# A nanobody against a HicB family antitoxin

The starting design is a 115-residue nanobody that lays its CDR2, CDR3 and neighbouring framework against strands and a helix of its target, a type II toxin-antitoxin system HicB family antitoxin from Parasutterella. All structures and binding effects described here are computed, not measured.

Target sequence: MRLSYPCEVSRDPESGQVILECKNPSAFAFGDSLEAAEMDMHSLLLDCVADYVDEGKIFPTTVKRPKKNEVSVELTASETVKVLFLNSMIETRTKPIQIARRLGVAKQEVTRILNPRQKTKIDTLERAIEATGKKLIYSVV

Starting nanobody: QLQLVESGGGLVQAGGSMRLSCAASRNIVNVPVGWHRQAPGKQRELVAKIEGTSTSYADSVKGRFTISRDNTKNTVYLQMNSLKVEDTAVYYCAAYVREEKEFYWGQGTQVTVSS

Here is the predicted structure of the unmutated complex.
């Protein structure tokens, strides 16, 4: 299931800016429309993932919750799996050099795999998760 | 209260460059800041935003405009390159103060791009 982050929606009455607030992670997005603010929040969430990894912190793994005055901002399927991989590295204390060694890839390729904004093929993400000692499970319901 | 003062606007020929400054009255390190513009007869639009290390831009200015921040001066900049007549507008900086749930706006600075 894709990760999704509930965001409170409000509007600034003077400018008409649409404001989204995500509480966990703590982030604020705004734009000229709801769609623009949602795109801004999605981009900001990816930057938050990078910041959490740099700080050695587990990124929240949240799914949509129904509440009034909220919208959910979703990650893509590949972004979702990458967050799970990055959290697994932190949980298992696996270092980037160990990922490079266990995958048999260059340091530059590991840098791309660690980057939340870079697309990574599912086969590579599966191997990366396995390199942390965990398994990626597939199901269709 | 947060006060914002824009400067750097003026007249410039198409294809030219200009840098706008937004000086804040207090520390804005953790404050989302955006540059907005309003052309005559048009709605105000968000042009660029900076929050922490994250930046974003309207499609109409991507590759031409760069938002940046100098935390030692509590100042946010908008570097505008390859200016077009369509970029003519009053430019406003705005900061969103989370604790107050309010936008604070500067007075605006006029940018005029002549052909």
């Amino acid at each position: 299931m894709r990760l999704s982050y509930p965001c409170e929606v409000s509007r600034d009455p003077e400018s008409g800016q649409v404001i989204l607030e995500c509480k966990n992670p703590s982030a604020f997005a705004f734009g000229d429309s709801l769609e623009a603010a949602e795109m801004d929040m999605h981009s900001l969430l990816l930057d938050c993932v990078a910041d959490y990894v740099d700080e050695g912190k587990i990124f929240p793994t949240t799914v949509k919750r129904p509440k009034k005055n909220e919208v959910s901002v979703e990650l893509t399927a590949s972004e979702t799996v990458k967050v799970l991989f990055l959290n697994s590295m932190i949980e298992t204390r696996t270092k980037p050099i160990q990922i490079a060694r266990r995958l048999g890839v260059a340091k530059q390729e590991v840098t791309r795999i660690l980057n939340p904004r870079q697309k990574t093929k599912i086969d590579t993400l599966e191997r990366a998760i396995e390199a942390t000692g965990k398994k990626l499970i597939y199901s269709v319901v | 209260q947060l006060q914002l003062v824009e400067s750097g606007g003026g007249l410039v020929q198409a294809g030219g460059s200009m840098r706008l400054s937004c000086a804040a009255s207090r520390n804005i390190v953790n404050v989302p800041v955006g540059w907005h513009r309003q052309a005559p007869g048009k709605q105000r639009e968000l042009v660029a935003k900076i929050e922490g290390t994250s930046t974003s831009y309207a499609d109409s200015v991507k590759g031409r405009f760069t938002i940046s921040r100098d935390n030692t001066k509590n100042t946010v900049y908008l570097q505008m390159n390859s200016l077009k007549v369509e970029d003519t507008a009053v430019y406003y900086c705005a900061a969103y103060v989370r604790e107050e749930k309010e936008f604070y706006w500067g007075q605006g600075t006029q940018v005029t791009v002549s052909s």

Residues are numbered sequentially along each chain, without an antibody numbering scheme. In CDR3, Tyr96, Arg98 and Phe103 together cover a hydrophobic patch formed by target Ile19, Phe28 and Phe30. In CDR2, Lys49, Ser54 and Ser56 face Asp40 and Asp47 on the target helix. Framework residues His36, Leu46 and Trp105 complete the interface. Each step alters the incumbent, the best design so far.

## The strand face and the helix

Step 1 changes Tyr96 to Arg in CDR3; predicted binding is diminished. The tyrosine rests on target Ile19 and Phe28, whereas the mutant cannot be placed with confidence. A charged group is probably a poor substitute for a ring on this nonpolar surface.

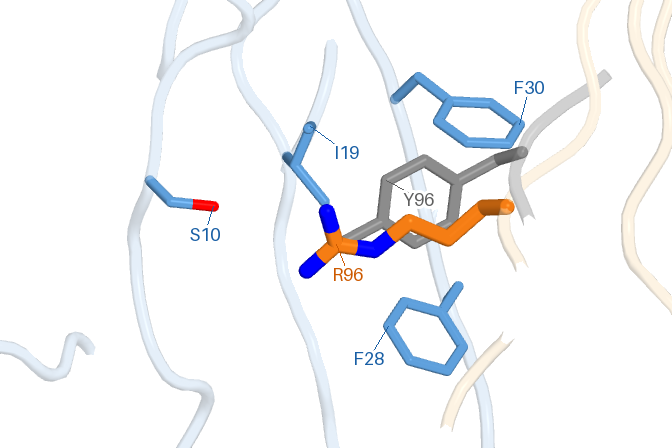
Tyr96 to Arg, with the old side chain gray, the new one orange, and target Ser10, Ile19, Phe28 and Phe30 blue. Here and below, any dashes link polar atoms that lie close in one sampled model; the discussion ignores those that don't recur across predictions.

The Ser54 to Gln mutant of step 2 is expected to bind less avidly than the incumbent. This CDR2 serine touches target Asp47 and hydrogen-bonds to it. Glutamine yields no reliable pose; its longer, neutral side chain may be unable to reproduce that short-range bond.

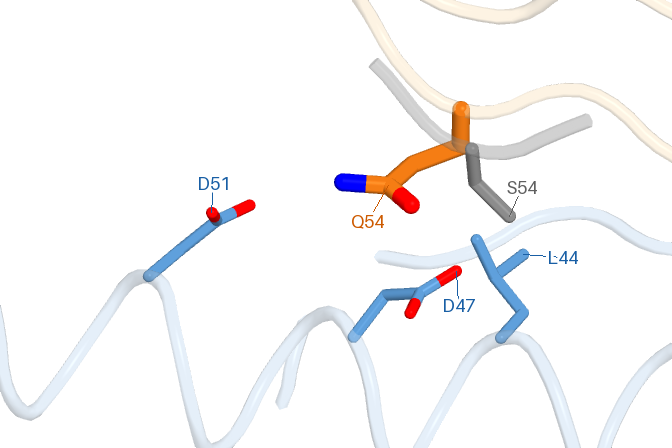
Ser54 to Gln, with target Leu44, Asp47 and Asp51.

In step 3, the Lys49 to Trp variant probably binds worse, according to the modelling. The CDR2 lysine lies against target Phe30 and forms a salt bridge with target Asp40. Tryptophan adds bulk and removes the charge, either of which could explain why its placement is uncertain.

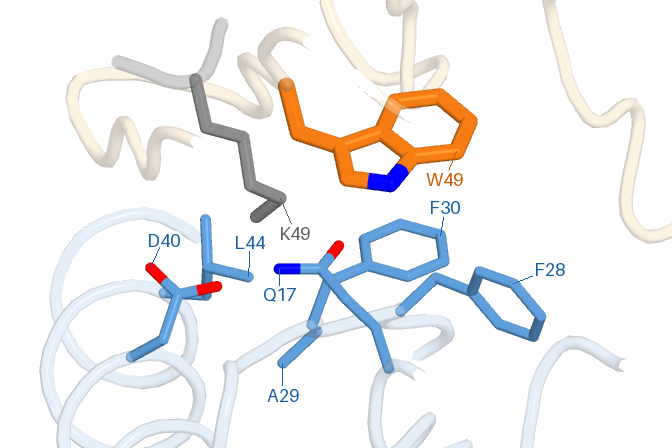
Lys49 to Trp, amid target residues including Phe28, Phe30, Asp40 and Leu44.

Step 4 combines Glu51 to Lys with Phe103 to Tyr, and the variant looks like a worse binder in the prediction. Glu51 in CDR2 only grazes target Ala27, Phe28 and Leu44, while Phe103 nestles among target Asp12, Gln17, Ile19 and Phe30. No dependable pose emerges, and the loss cannot be assigned to either replacement.

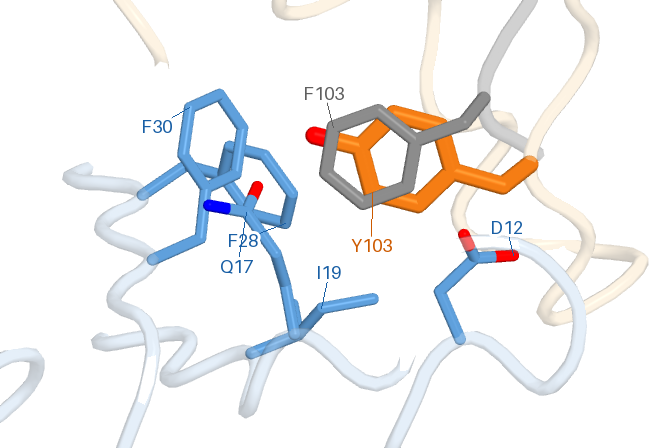
Phe103 to Tyr, with target Asp12, Gln17, Ile19, Phe28 and Phe30.

Step 5 changes Pro32 to Glu in CDR1; computed binding is diminished. Proline lightly touches target Phe28 and Phe30. The mutant's pose is uncertain, but a carboxylate would plausibly be unwelcome beside these rings and near target Asp40. The starting design remains the incumbent.

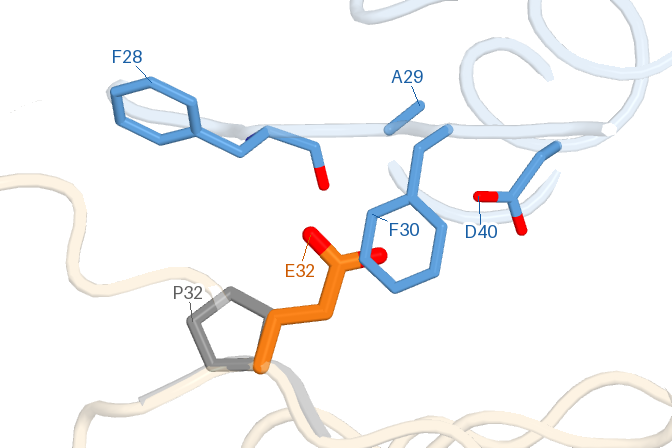
Pro32 to Glu, laid onto the earlier design's pose, with target Phe28, Ala29, Phe30 and Asp40.

The Glu51 to Gln mutant of step 6 is predicted to bind more avidly, and it becomes the incumbent. Where glutamate merely skims the surface, glutamine settles against target Leu44. The two are nearly the same size, so the likely benefit is the removal of a negative charge beside nonpolar residues and an acidic helix.

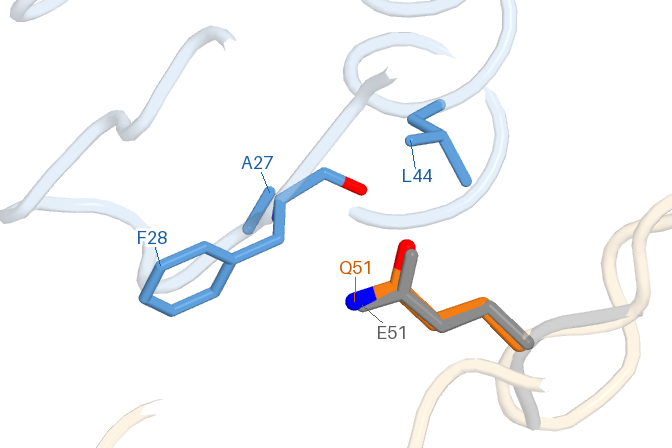
Glu51 to Gln, with target Ala27, Phe28 and Leu44.

In step 7, the Tyr96 to Thr variant probably binds worse, by computation, and is set aside. It has no trustworthy pose. Threonine keeps a hydroxyl but seems too short to replace the ring against target Ile19 and Phe28.

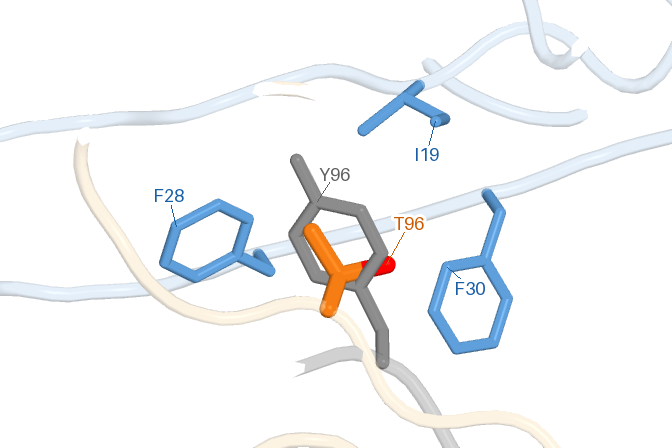
Tyr96 to Thr, with target Ile19, Phe28 and Phe30.

The Ser54 to Arg variant of step 8 looks like a better binder in the model and is carried forward. The serine's hydrogen bond to target Asp47 becomes a salt bridge, and the arginine also lies along target Leu44. Binder Lys49 and Gln51 gain hydrogen bonds to the target backbone at Phe30 and Phe28, respectively. Binder Pro32 closes on target Phe28, while binder Ser56 loses its bond to target Asp40. Since glutamine fares worse here, charge appears to matter more than length alone.

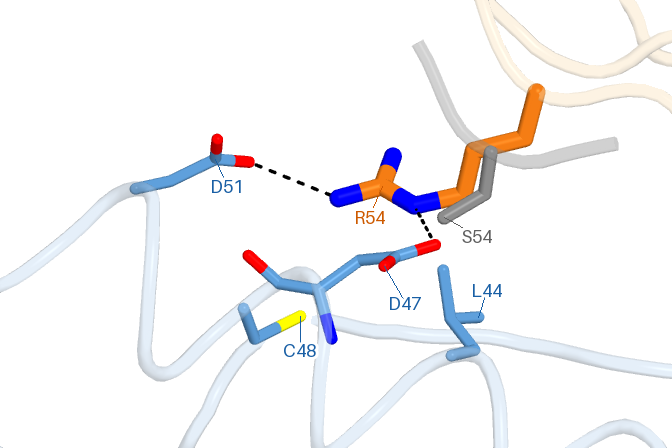
Ser54 to Arg, with target Leu44, Asp47, Cys48 and Asp51.

## CDR3 across the strands

Step 9 changes Arg98 to Gln and Phe103 to Met; predicted binding is diminished. In the incumbent, Arg98 leans on target Phe28, forms a salt bridge with target Glu21, and hydrogen-bonds to the target's Ser26 and Cys22 backbone. Glutamine retains only packing and a hydrogen bond at Glu21, whereas methionine keeps the phenylalanine's partners. Binder Trp105 gains a hydrogen bond to target Asp12, and binder Gln51 loses its backbone bond. The thinner network at position 98 is a plausible cause, but neither replacement is tested alone.

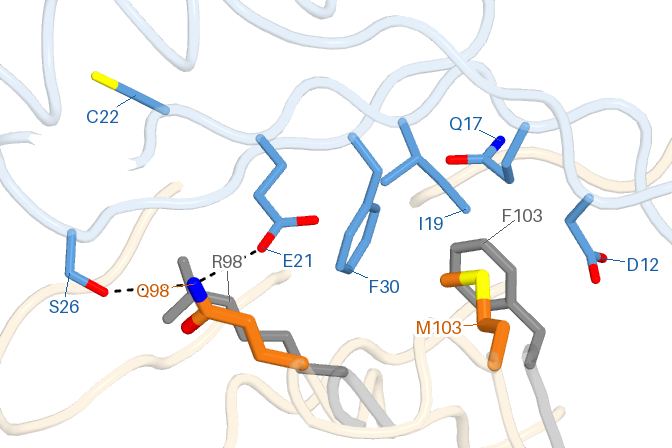
Arg98 to Gln and Phe103 to Met, with target Asp12, Gln17, Ile19, Glu21, Cys22, Ser26 and Phe30.

The Phe103 to Ile mutant of step 10 is expected to bind far less avidly than the incumbent. Isoleucine still meets target Asp12 and Ile19 but no longer reaches Gln17 or Phe30. Backbone hydrogen bonds involving binder Leu46, Gln51 and Arg98 also disappear. Hydrophobicity alone seems insufficient, and the flat ring may help seat the whole interface.

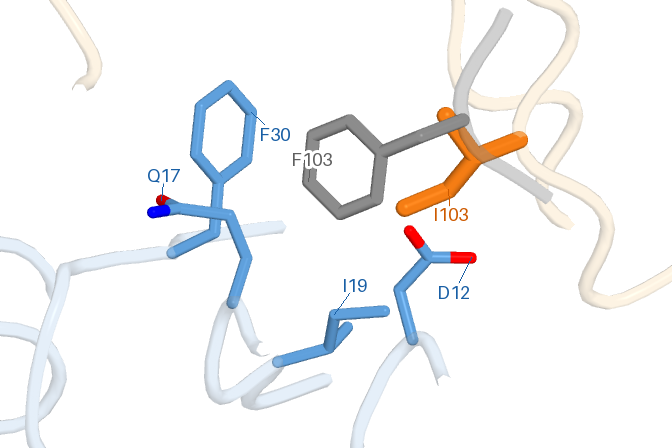
Phe103 to Ile, with target Asp12, Gln17, Ile19 and Phe30.

In step 11, the variant with Tyr96 to Trp and Arg98 to Tyr probably binds worse, as modelled. Tryptophan still covers target Ile19 and Phe28. The new tyrosine touches target Phe28 and hydrogen-bonds to target Glu21, but lacks the arginine's salt bridge and its bonds to target Cys22 and Ser26. Binder Lys101 pairs with Glu21 instead, and binder Lys49 loses its backbone bond. The effects of the two replacements cannot be separated, and neither is kept.

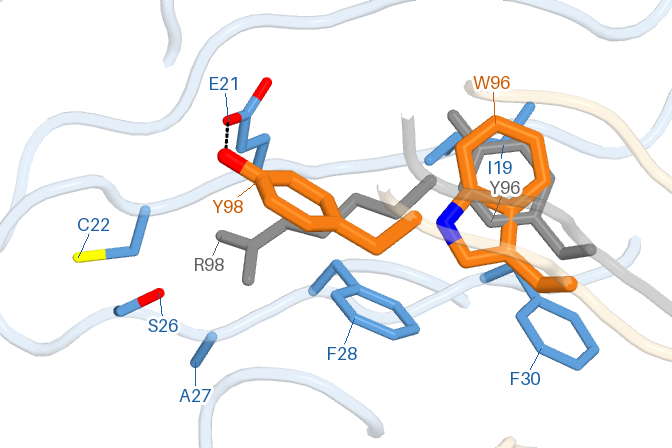
Tyr96 to Trp and Arg98 to Tyr, with target Ile19, Glu21, Cys22, Ser26, Ala27, Phe28 and Phe30.

## The aromatic patch and its rim

Step 12 pairs Val31 to Ala with Pro32 to Gly in CDR1; the variant looks like a better binder in the prediction and becomes the incumbent. Valine has no stable target contact, while proline presses on target Phe28 and Phe30. Alanine only brushes Phe28, and glycine only brushes both rings. The gains lie elsewhere: binder Gln51 now packs against target Phe28, and binder Tyr96 hydrogen-bonds to target Glu21. A slimmer, more flexible loop may let its neighbours settle, though the credit belongs to the pair.

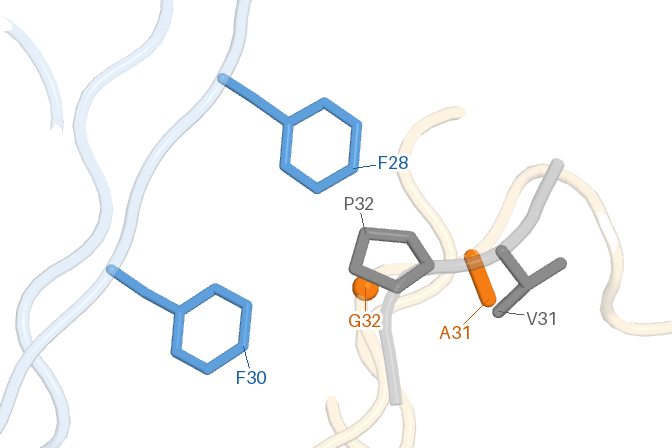
Val31 to Ala and Pro32 to Gly, with target Phe28 and Phe30.

Step 13 changes Lys101 to Arg in CDR3; computed binding is roughly preserved. Both side chains form a salt bridge with target Glu8, suggesting that either cation serves. The incumbent keeps lysine.

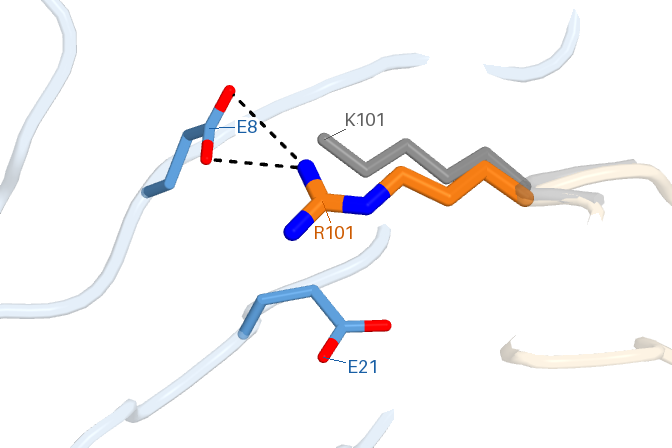
Lys101 to Arg, with target Glu8 and Glu21.

The Tyr96 to Ala mutant of step 14 is predicted to bind far less avidly. The tyrosine by now spans target Ile19, Phe28 and Phe30 and bonds to target Glu21. A methyl group can supply neither that surface nor that bond, which probably explains why no convincing pose is found.

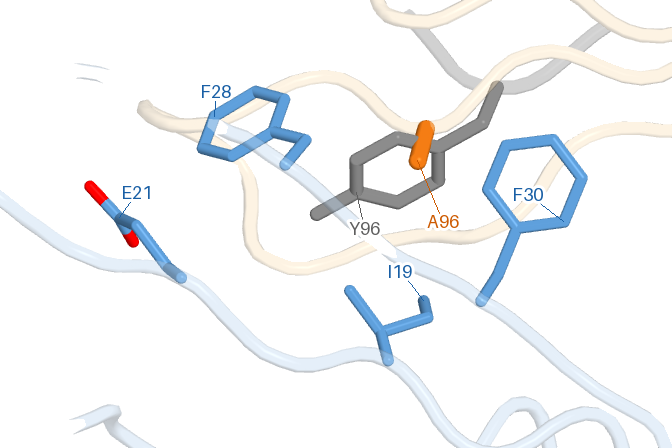
Tyr96 to Ala, with target Ile19, Glu21, Phe28 and Phe30.

In step 15, the Ser56 to Thr variant probably binds about equally, by computation. Either CDR2 side chain makes only glancing contact with target Asp40, so the extra methyl apparently has little to act on. Serine stays.

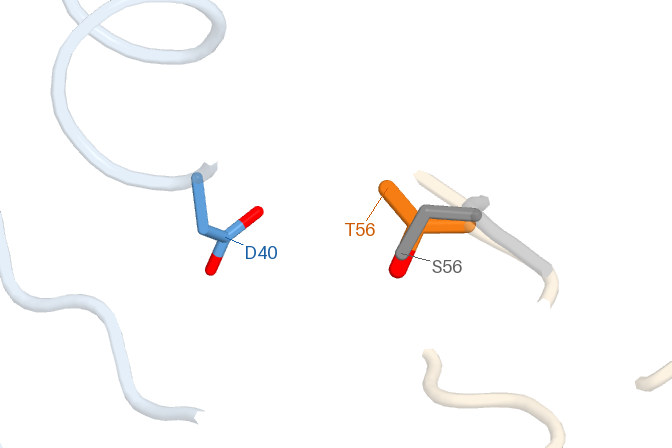
Ser56 to Thr, with target Asp40.

The Gly32 to Leu variant of step 16 looks like a far worse binder in the model. Where glycine hardly meets the target, leucine presses on its Phe28, Ala29 and Phe30, and binder Lys49 gains packing against target Asp40. However, binder Gln51 loses its bond to the target's Phe28 backbone, and binder Arg98 loses both its packing and its backbone bond at target Ala27. The added bulk may wedge these neighbours away from the strand.

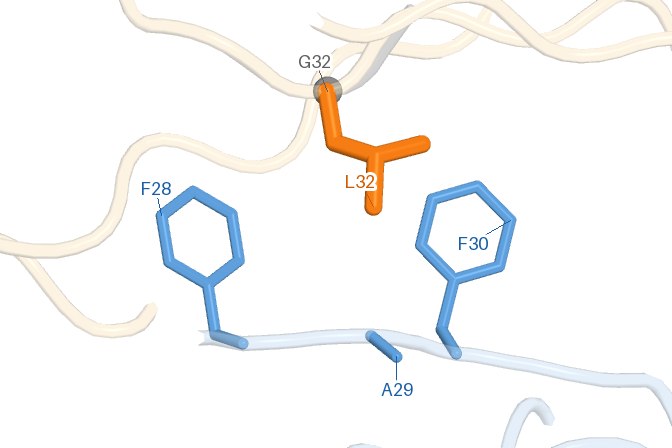
Gly32 to Leu, with target Phe28, Ala29 and Phe30.

## The interface as a whole

The best design carries Val31 to Ala, Pro32 to Gly, Glu51 to Gln and Ser54 to Arg. It is predicted to bind far better than the starting design, and its interface is modelled with confidence.

Final nanobody: QLQLVESGGGLVQAGGSMRLSCAASRNIVNAGVGWHRQAPGKQRELVAKIQGTRTSYADSVKGRFTISRDNTKNTVYLQMNSLKVEDTAVYYCAAYVREEKEFYWGQGTQVTVSS

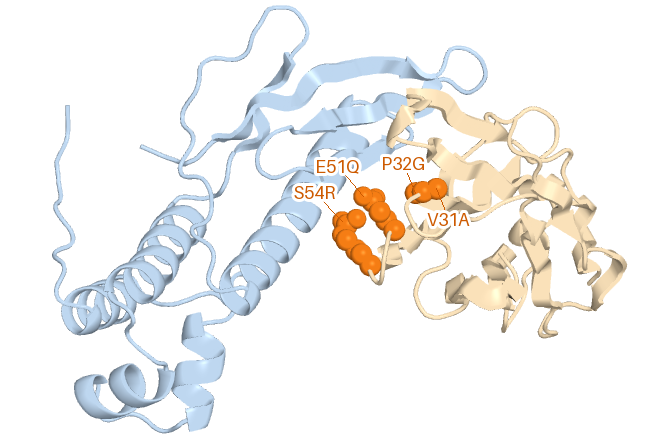
The final complex, with the target pale blue, the binder pale orange, and side chains that differ from the start as orange spheres.

On the target's strands, the predictions favor aromatic rings at binder positions 96 and 103, specifically tyrosine and phenylalanine, over the patch of Ile19, Phe28 and Phe30. Binder Arg98 ties target Glu21 to the nearby backbone, although its replacements are tested only in pairs. Either lysine or arginine at position 101 suits target Glu8. Framework His36, Leu46 and Trp105 contribute contacts but are never varied.

Along the helix, the predictions favor positive charge. Binder Lys49 pairs with target Asp40, and binder Arg54 bridges target Asp40 and Asp47 and hydrogen-bonds to target Ser43, despite the like charge of target Arg117 nearby. Binder position 51 prefers neutral glutamine to glutamate, while position 56 accepts serine or threonine.

In CDR1, the favored arrangement is a pair of small residues at positions 31 and 32. The changes to avoid are a bulky or acidic side chain at 32, loss of the ring at 96 or 103, and large neutral substitutes at 49 or 54.